Side-chain recognition between a nanobody and a DUF192 protein

The target was a DUF192 domain-containing protein from unclassified Candidatus Omnitrophota.

Target sequence: MKTYRIINIAKNTPVAERAEIAENAFSRMKGLLGRKLLNKSCALIIKPTSSIHTFFMKFPIDIAFLDKNNKILKIKHGVMPFRFISCPLGAKITIELPSGTLKASNTEIGDILAIQS

Starting nanobody: QVQLVESGGGLVQAGGTLKLSCAASGSISSFNAMAWYRQAPGKQRELVASINYDGRTNYADSVKGRFTISKDNAENTLYLRMNSLKPEDTAVYYCKAYRIKDILLKTYWGQGTQVTVSS

A model of the two together, with the target as the first chain:
């Protein structure tokens, strides 16, 4: 599986060292199935983006929605299981991260995230 | 192929001012962000300042209030105005540009320009 690094270029902070791209809801579920947590430094990139369900998850996550320029449009911290998060207008990708990652990287709405192989 | 060429470096006494330029071979309006990095001898390259396509800027704490990043889309040039220079600002300064294509970031580096601040 190809993995990517994610860096907040506005803050020059690491966000993820091993991010994987999921092209649909099935790939997202496969990547998260049976986990007790999303490992530190890991992330899931959902492309194309959609509204997010946490119904089958067993752990909280951070969520960021990005536009076509990788600019953050919407952030949700520590989203618990059994939640629904609507996709904002203009979003092209969603990034799911371990809970607390966005705060630890000082990531804010309007920041640009670099996604690199 | 994008080329970035830095200029404006040199030797200056502490407290002095320099203005660095980074000329791009193509339109800088197509970049999602640009930045200045620096590398002192024996140290890792570090971010100095960045400017996004929407004009938002960020600065390293060590240079806040002293350095100003700006760009001129018409001249395809990125600038760094450096005031109140200190000996610890001595480094090779590099221009960096970021372009996003299909969510993936591509980066471009210049060759660097030497800035030396004498005490």
């Amino acid at each position: 599986m190809k993995t990517y690094r994610i860096i907040n270029i506005a803050k020059n902070t690491p966000v993820a060292e091993r991010a994987e791209i999921a092209e649909n809801a099935f790939s997202r579920m496969k990547g998260l199935l049976g986990r007790k947590l999303l490992n530190k430094s890991c992330a899931l990139i959902i492309k194309p983006t959609s509204s997010i369900h946490t119904f089958f998850m067993k752990f909280p996550i951070d969520i960021a929605f990005l536009d076509k320029n990788n600019k953050i449009l919407k952030i949700k911290h520590g989203v618990m299981p059994f939640r629904f998060i609507s996709c904002p207008l203009g979003a092209k990708i969603t990034i799911e991260l371990p809970s607390g990652t966005l705060k630890a990287s000082n990531t804010e709405i309007g920041d640009i995230l670099a996604i690199q192989s | 192929q994008v080329q970035l060429v830095e200029s404006g470096g040199g030797l200056v006494q502490a407290g002095g001012t320099l203005k660095l330029s980074c000329a791009a071979s193509g339109s800088i309006s197509s970049f999602n962000a640009m930045a200045w990095y620096r590398q002192a001898p024996g140290k890792q390259r570090e971010l100095v300042a960045s400017i996004n396509y929407d004009g938002r800027t960020n600065y390293a704490d060590s240079v806040k209030g002293r350095f100003t990043i700006s760009k001129d889309n018409a001249e395809n040039t990125l600038y760094l105005r450096m005031n109140s220079l200190k000996p610890e600002d001595t480094a090779v300064y590099y221009c960096k540009a970021y372009r996003i294509k299909d969510i993936l970031l591509k980066t471009y580096w210049g060759q660097g320009t030497q800035v030396t601040v004498s005490s």

All structures here were predicted, and all outcomes were computed from them rather than measured. Residues are numbered sequentially along each chain, not by an antibody scheme.

The starting binder sat mainly on two of its loops. In CDR2, Y53 hydrogen-bonded to target N69 and K71, while D54 and R56 formed salt bridges with target K71 and D111, respectively. In CDR3, Y98, I103 and L104 lay against largely nonpolar side chains, D102 paired with target K47, and L105 made a backbone hydrogen bond to the target strand at I115. This design was the first baseline.

Step 1. In the presence of Y53G/D102R/L104Q, predicted binding appeared greatly diminished, and no reliable pose emerged. The swaps removed the ring lying on target N69 and I112, reversed the charge facing target K47, and put an amide where leucine had met target Y4 and I115. Their separate costs could not be told apart.

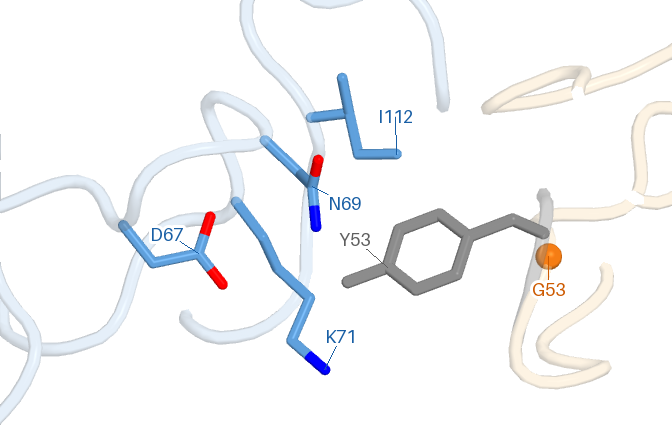
Y53G, with the old side chain in gray, the new one in orange, and target D67, N69, K71 and I112 in blue. Here and below, any dashes link polar atoms that lie close in one sampled model; some don't hold up in repeat predictions, and the text doesn't count them.

Step 2. Y98M produced looser predicted binding than the baseline. The tyrosine had rested on target I9, and the variant could not be placed with confidence. A flexible chain may have been a poor substitute for a broad, rigid ring.

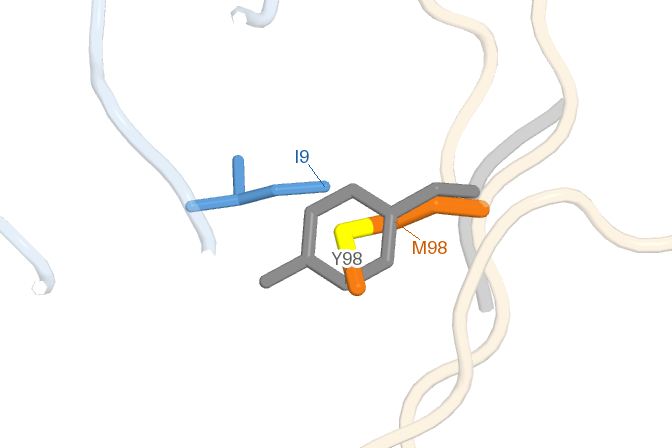
Y98M beside target I9.

Step 3. The binder with N58I was a weaker predicted hit than the baseline. Asparagine had touched target A10, but the new pose was uncertain. This spot perhaps had trouble accommodating a branched, nonpolar side chain.

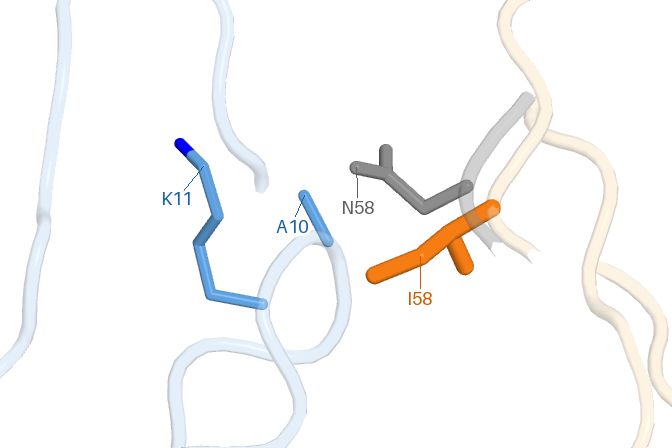
N58I beside target A10 and K11.

Step 4. Set against the baseline, the N52Y/I103R/T107Q variant was predicted to bind far more weakly. It found no dependable pose. N52 had lain on target I112 and I103 on target K47 and I93, while T107 had no lasting partner. Crowding at position 52 or repulsion between arginine and target K47 was plausible, though neither was isolated.

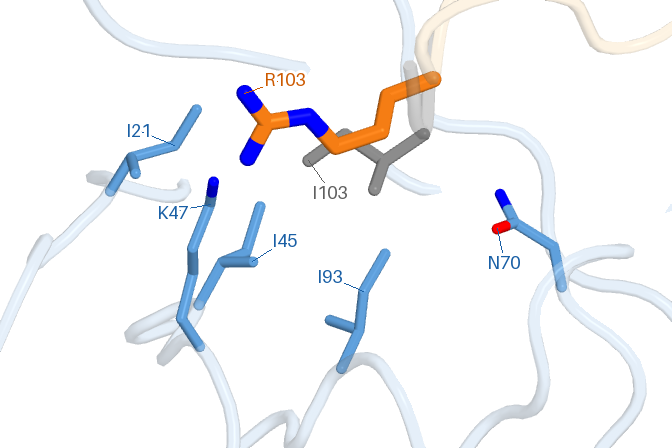
I103R among target I21, I45, K47, N70 and I93.

Step 5. With L104K, predicted binding held, and the baseline stayed unchanged. Lysine kept leucine's contact with target Y4 but lost the one with target I115. Its methylene chain probably supplied enough nonpolar surface to stand in.

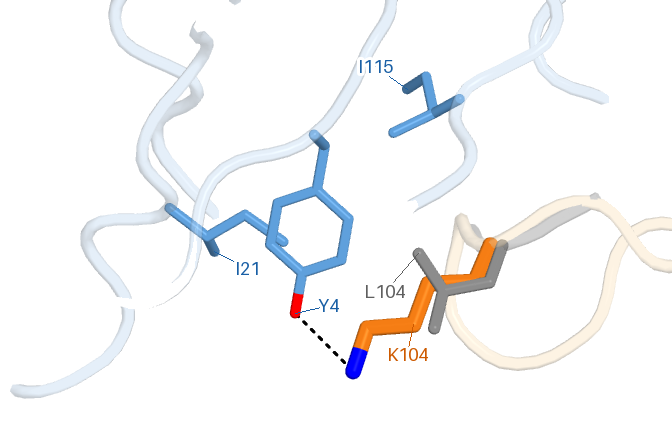
L104K near target Y4, I21 and I115.

Step 6. In the modelled complex, the T107S variant bound more favorably than the baseline and replaced it. Neither threonine nor serine touched the target consistently at this CDR3 position, so the contacts did not explain the benefit of losing a methyl group.

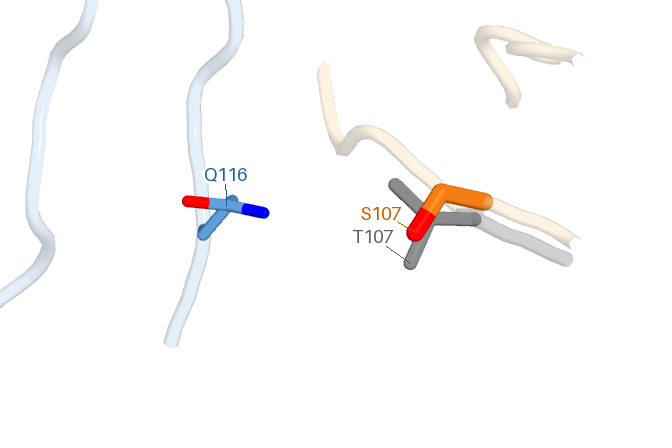
T107S near target Q116.

Step 7. In the presence of R56K/I103M/L105Y, predicted binding appeared enhanced, and all three swaps were carried forward. Lysine kept the salt bridge to target D111 and escaped arginine's closeness to the like charge of target K11, but gave up bonds to target E108, I109 and G110. Methionine exchanged target K47 and I93 for Y4 and I21. Tyrosine preserved the backbone pairing, adding packing against target I115 and a hydrogen bond to Q116. Elsewhere, binder Y37 and N52 gained hydrogen bonds to target N12 and G110. No single swap could be credited.

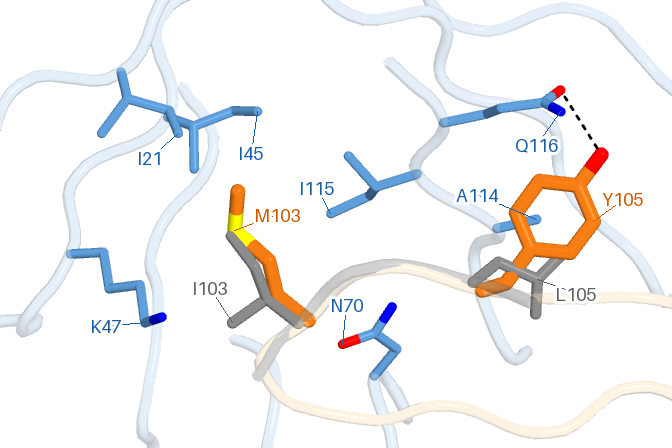
I103M and L105Y with target I21, K47, N70, A114, I115 and Q116.

Step 8. Y98V gave looser computed binding than the new baseline. Valine still reached target I9, while binder Y105 lost its packing against target I115. Merely touching I9 was apparently insufficient, and the ring may also have supported the shape of CDR3.

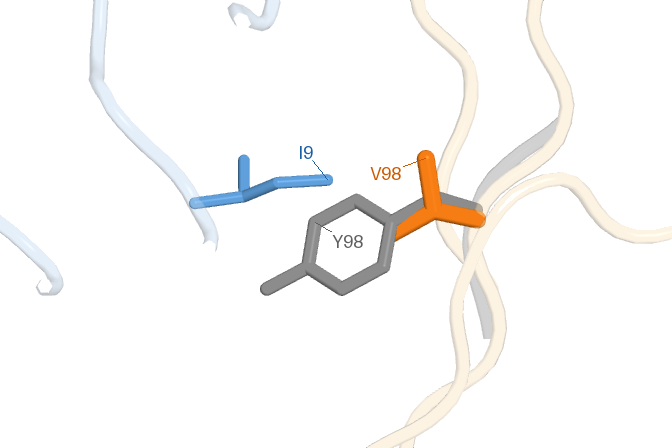
Y98V beside target I9.

Step 9. The binder with Y53R was a weaker hit than the baseline in the predictions. Tyrosine had hydrogen-bonded to target N69 and K71 and leaned on I112, whereas arginine found no stable partner. Neighboring binder N52 also lost its contacts. A positive charge probably suited the surroundings of target K71 poorly.

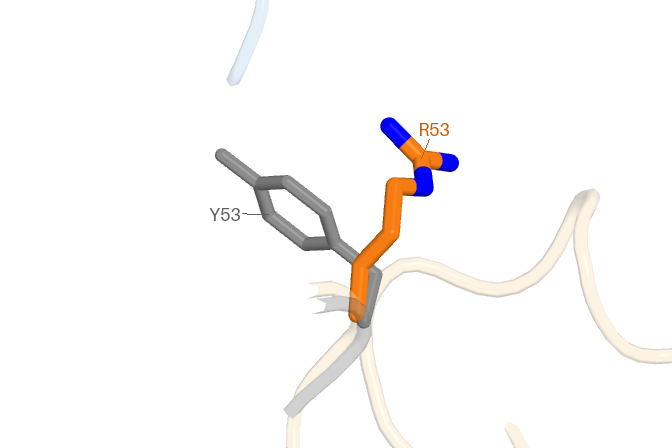
Y53R, with the old binder laid onto the new pose and no target residue near enough to draw.

Step 10. The Y53L variant, compared with the baseline, was predicted to bind far more weakly. Leucine only grazed target N69 and had no hydroxyl to offer it or target K71. Nonpolar character alone seemed unable to replace tyrosine's reach and hydrogen bonding.

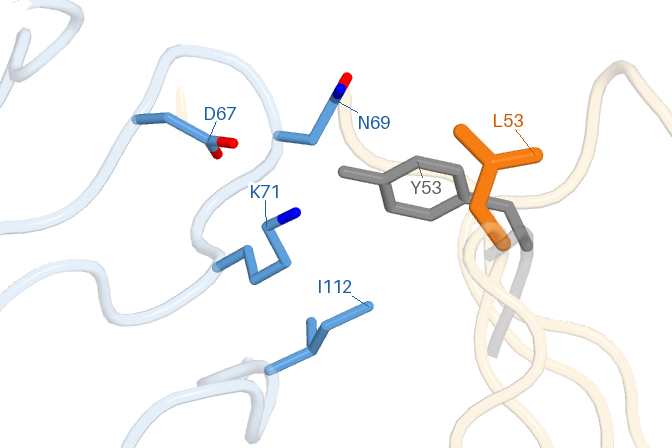
Y53L among target D67, N69, K71 and I112.

Step 11. With Y53Q/D54E/Y105W, predicted binding worsened sharply, leaving no trustworthy pose. The swaps removed the ring at target N69, lengthened the acid paired with target K71, and enlarged the residue on the target's A114 to Q116 strand. Earlier steps made the loss of Y53 a suspect, without clearing the other swaps.

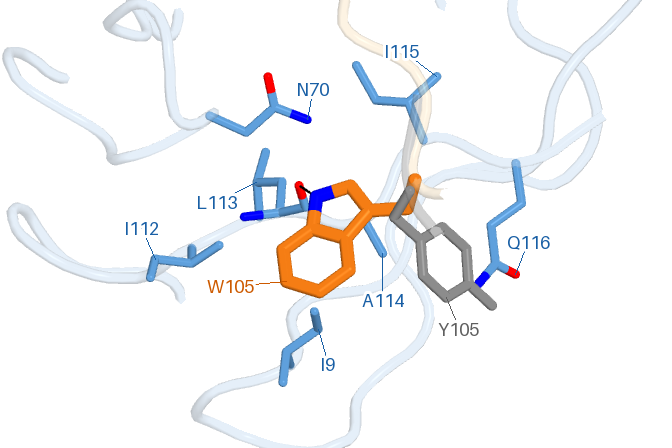
Y105W near target I9, N70 and the strand from I112 to Q116.

Step 12. In the modelled complex, the K56Y variant bound less favorably than the baseline. Tyrosine still lay against target G110, but a neutral hydrogen bond replaced the salt bridge to target D111. This suggested that the charge itself mattered.

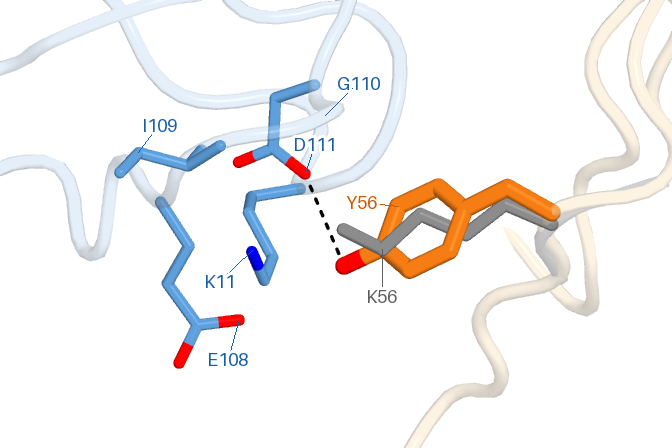
K56Y near target K11 and E108 to D111.

Step 13. In the presence of K56G, computed binding appeared diminished. Glycine lost both the contact with target G110 and the salt bridge to D111, and binder N52 lost its bond to the G110 backbone. The result again pointed to a need for positive charge at this acidic patch.

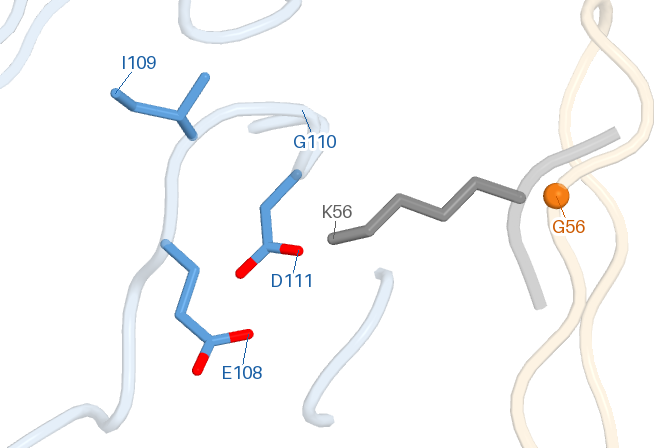
K56G beside target E108, I109, G110 and D111.

Step 14. Y53I produced looser predicted binding than the baseline. Isoleucine kept none of tyrosine's contacts with target N69, K71 and I112. Like leucine, it presumably lacked the length and polar tip to span them.

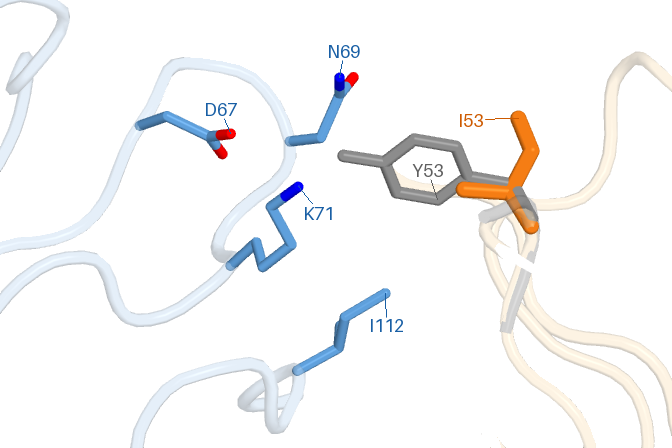
Y53I with target D67, N69, K71 and I112.

Step 15. The binder with N58G was a comparable predicted hit, and the baseline was retained. Contacts with target A10 and K11 vanished, as did the bond from binder Y37 to target N12, while binder A33 met target I9. The asparagine side chain thus seemed dispensable, although isoleucine had been unwelcome there.

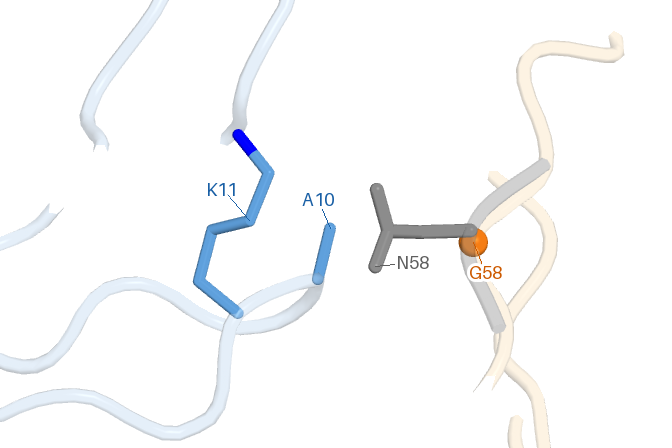
N58G beside target A10 and K11.

Step 16. Against the baseline, the M103F variant was predicted to bind more tightly, and it was carried forward. Phenylalanine kept methionine's contacts with target Y4, I21 and I115 and the backbone bond to N70, and also reached K47. The ring may have fitted this patch more fully, outweighing some contacts lost in CDR2.

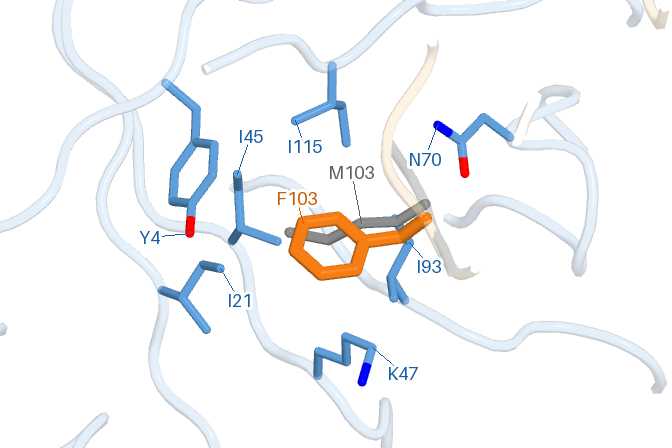
M103F among target Y4, I21, K47, N70 and I115.

Step 17. With N52L/Y53L/Y98R, predicted binding worsened greatly, and the pose was unresolved. The swaps altered both residues resting on target I112 and put a charge where a ring had covered target I9. Y53L had been very costly alone, but its share here was unknown.

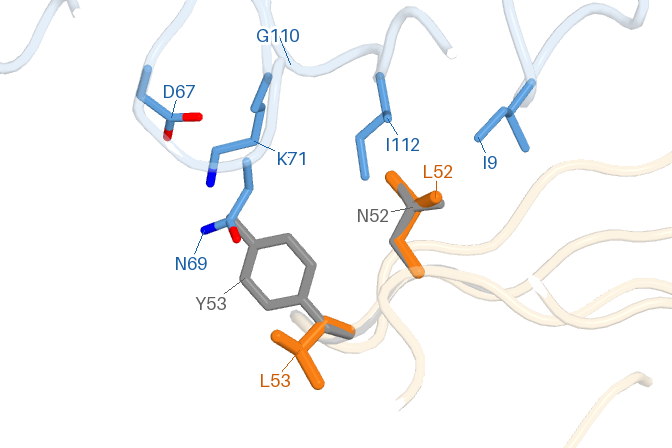
Y53L and N52L laid onto the earlier design's pose, near target N69, K71, G110 and I112.

Step 18. In the modelled complex, the Y105V variant bound more favorably and became the baseline. In the preceding baseline, tyrosine had stretched toward target I9, N69, N70 and I112. Valine lay simply against target A114 and Q116, keeping the backbone bond to I115, while binder N52 and Y53 regained hydrogen bonds to target G110 and K71. A compact, strand-favoring residue may have let both loops settle.

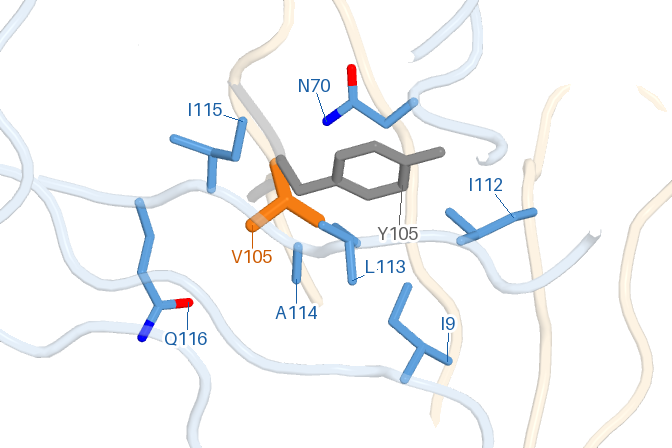
Y105V near target I9, N70 and the strand from I112 to Q116.

Step 19. In the presence of F103N, predicted binding appeared unaffected, so phenylalanine stayed. Asparagine gave up packing against target I21, K47 and I115, but touched I93 and added hydrogen bonds to N70 and the D67 backbone. The existing backbone bond to target N70 survived. Polar contacts apparently made up for the lost ring.

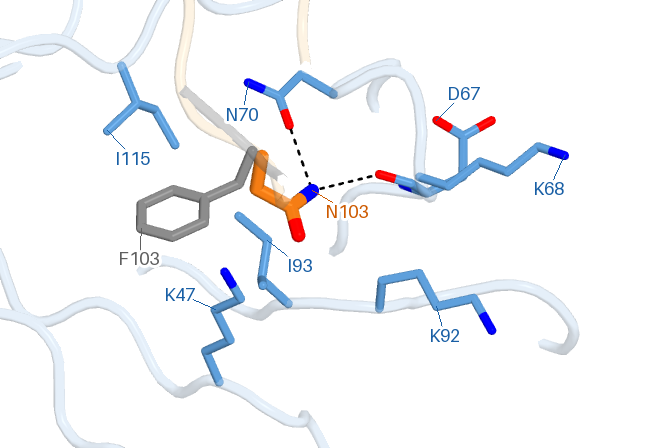
F103N among target K47, D67, N70, I93 and I115.

The best design overall came from step 18 and carried R56K/I103F/L105V/T107S. It had a confidently modelled interface and was predicted to bind far better than the start.

Final nanobody: QVQLVESGGGLVQAGGTLKLSCAASGSISSFNAMAWYRQAPGKQRELVASINYDGKTNYADSVKGRFTISKDNAENTLYLRMNSLKPEDTAVYYCKAYRIKDFLVKSYWGQGTQVTVSS

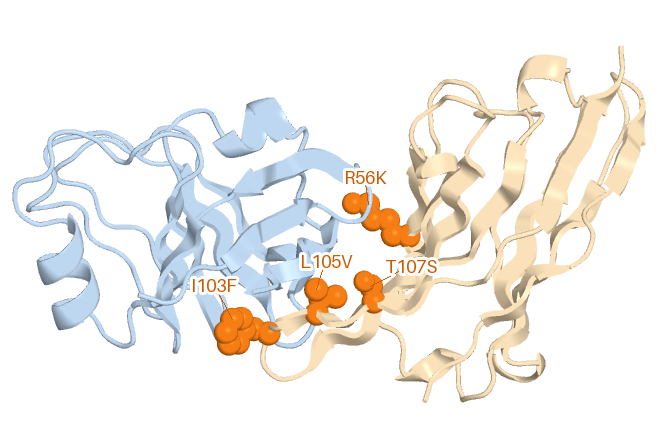
The final complex, with the target pale blue, the binder pale orange, and side chains that differ from the start as orange spheres.

The predictions favored a binder that held this target through both CDR2 and CDR3. In CDR2, they favored tyrosine at 53, spanning target N69, K71 and I112, and a positive side chain at 56 facing target D111. Binder D54 kept its pairing with target K71 but was never varied alone. In CDR3, they favored tyrosine at 98 over target I9, compact valine at 105 with its backbone bonded to target I115, and serine at 107 for reasons unexplained. Position 103 accepted either a packing phenylalanine or a hydrogen-bonding asparagine, while 104 tolerated lysine and 58 glycine. The changes to avoid, by these predictions, were replacing Y53 or Y98, removing the charge at 56, and placing isoleucine at 58.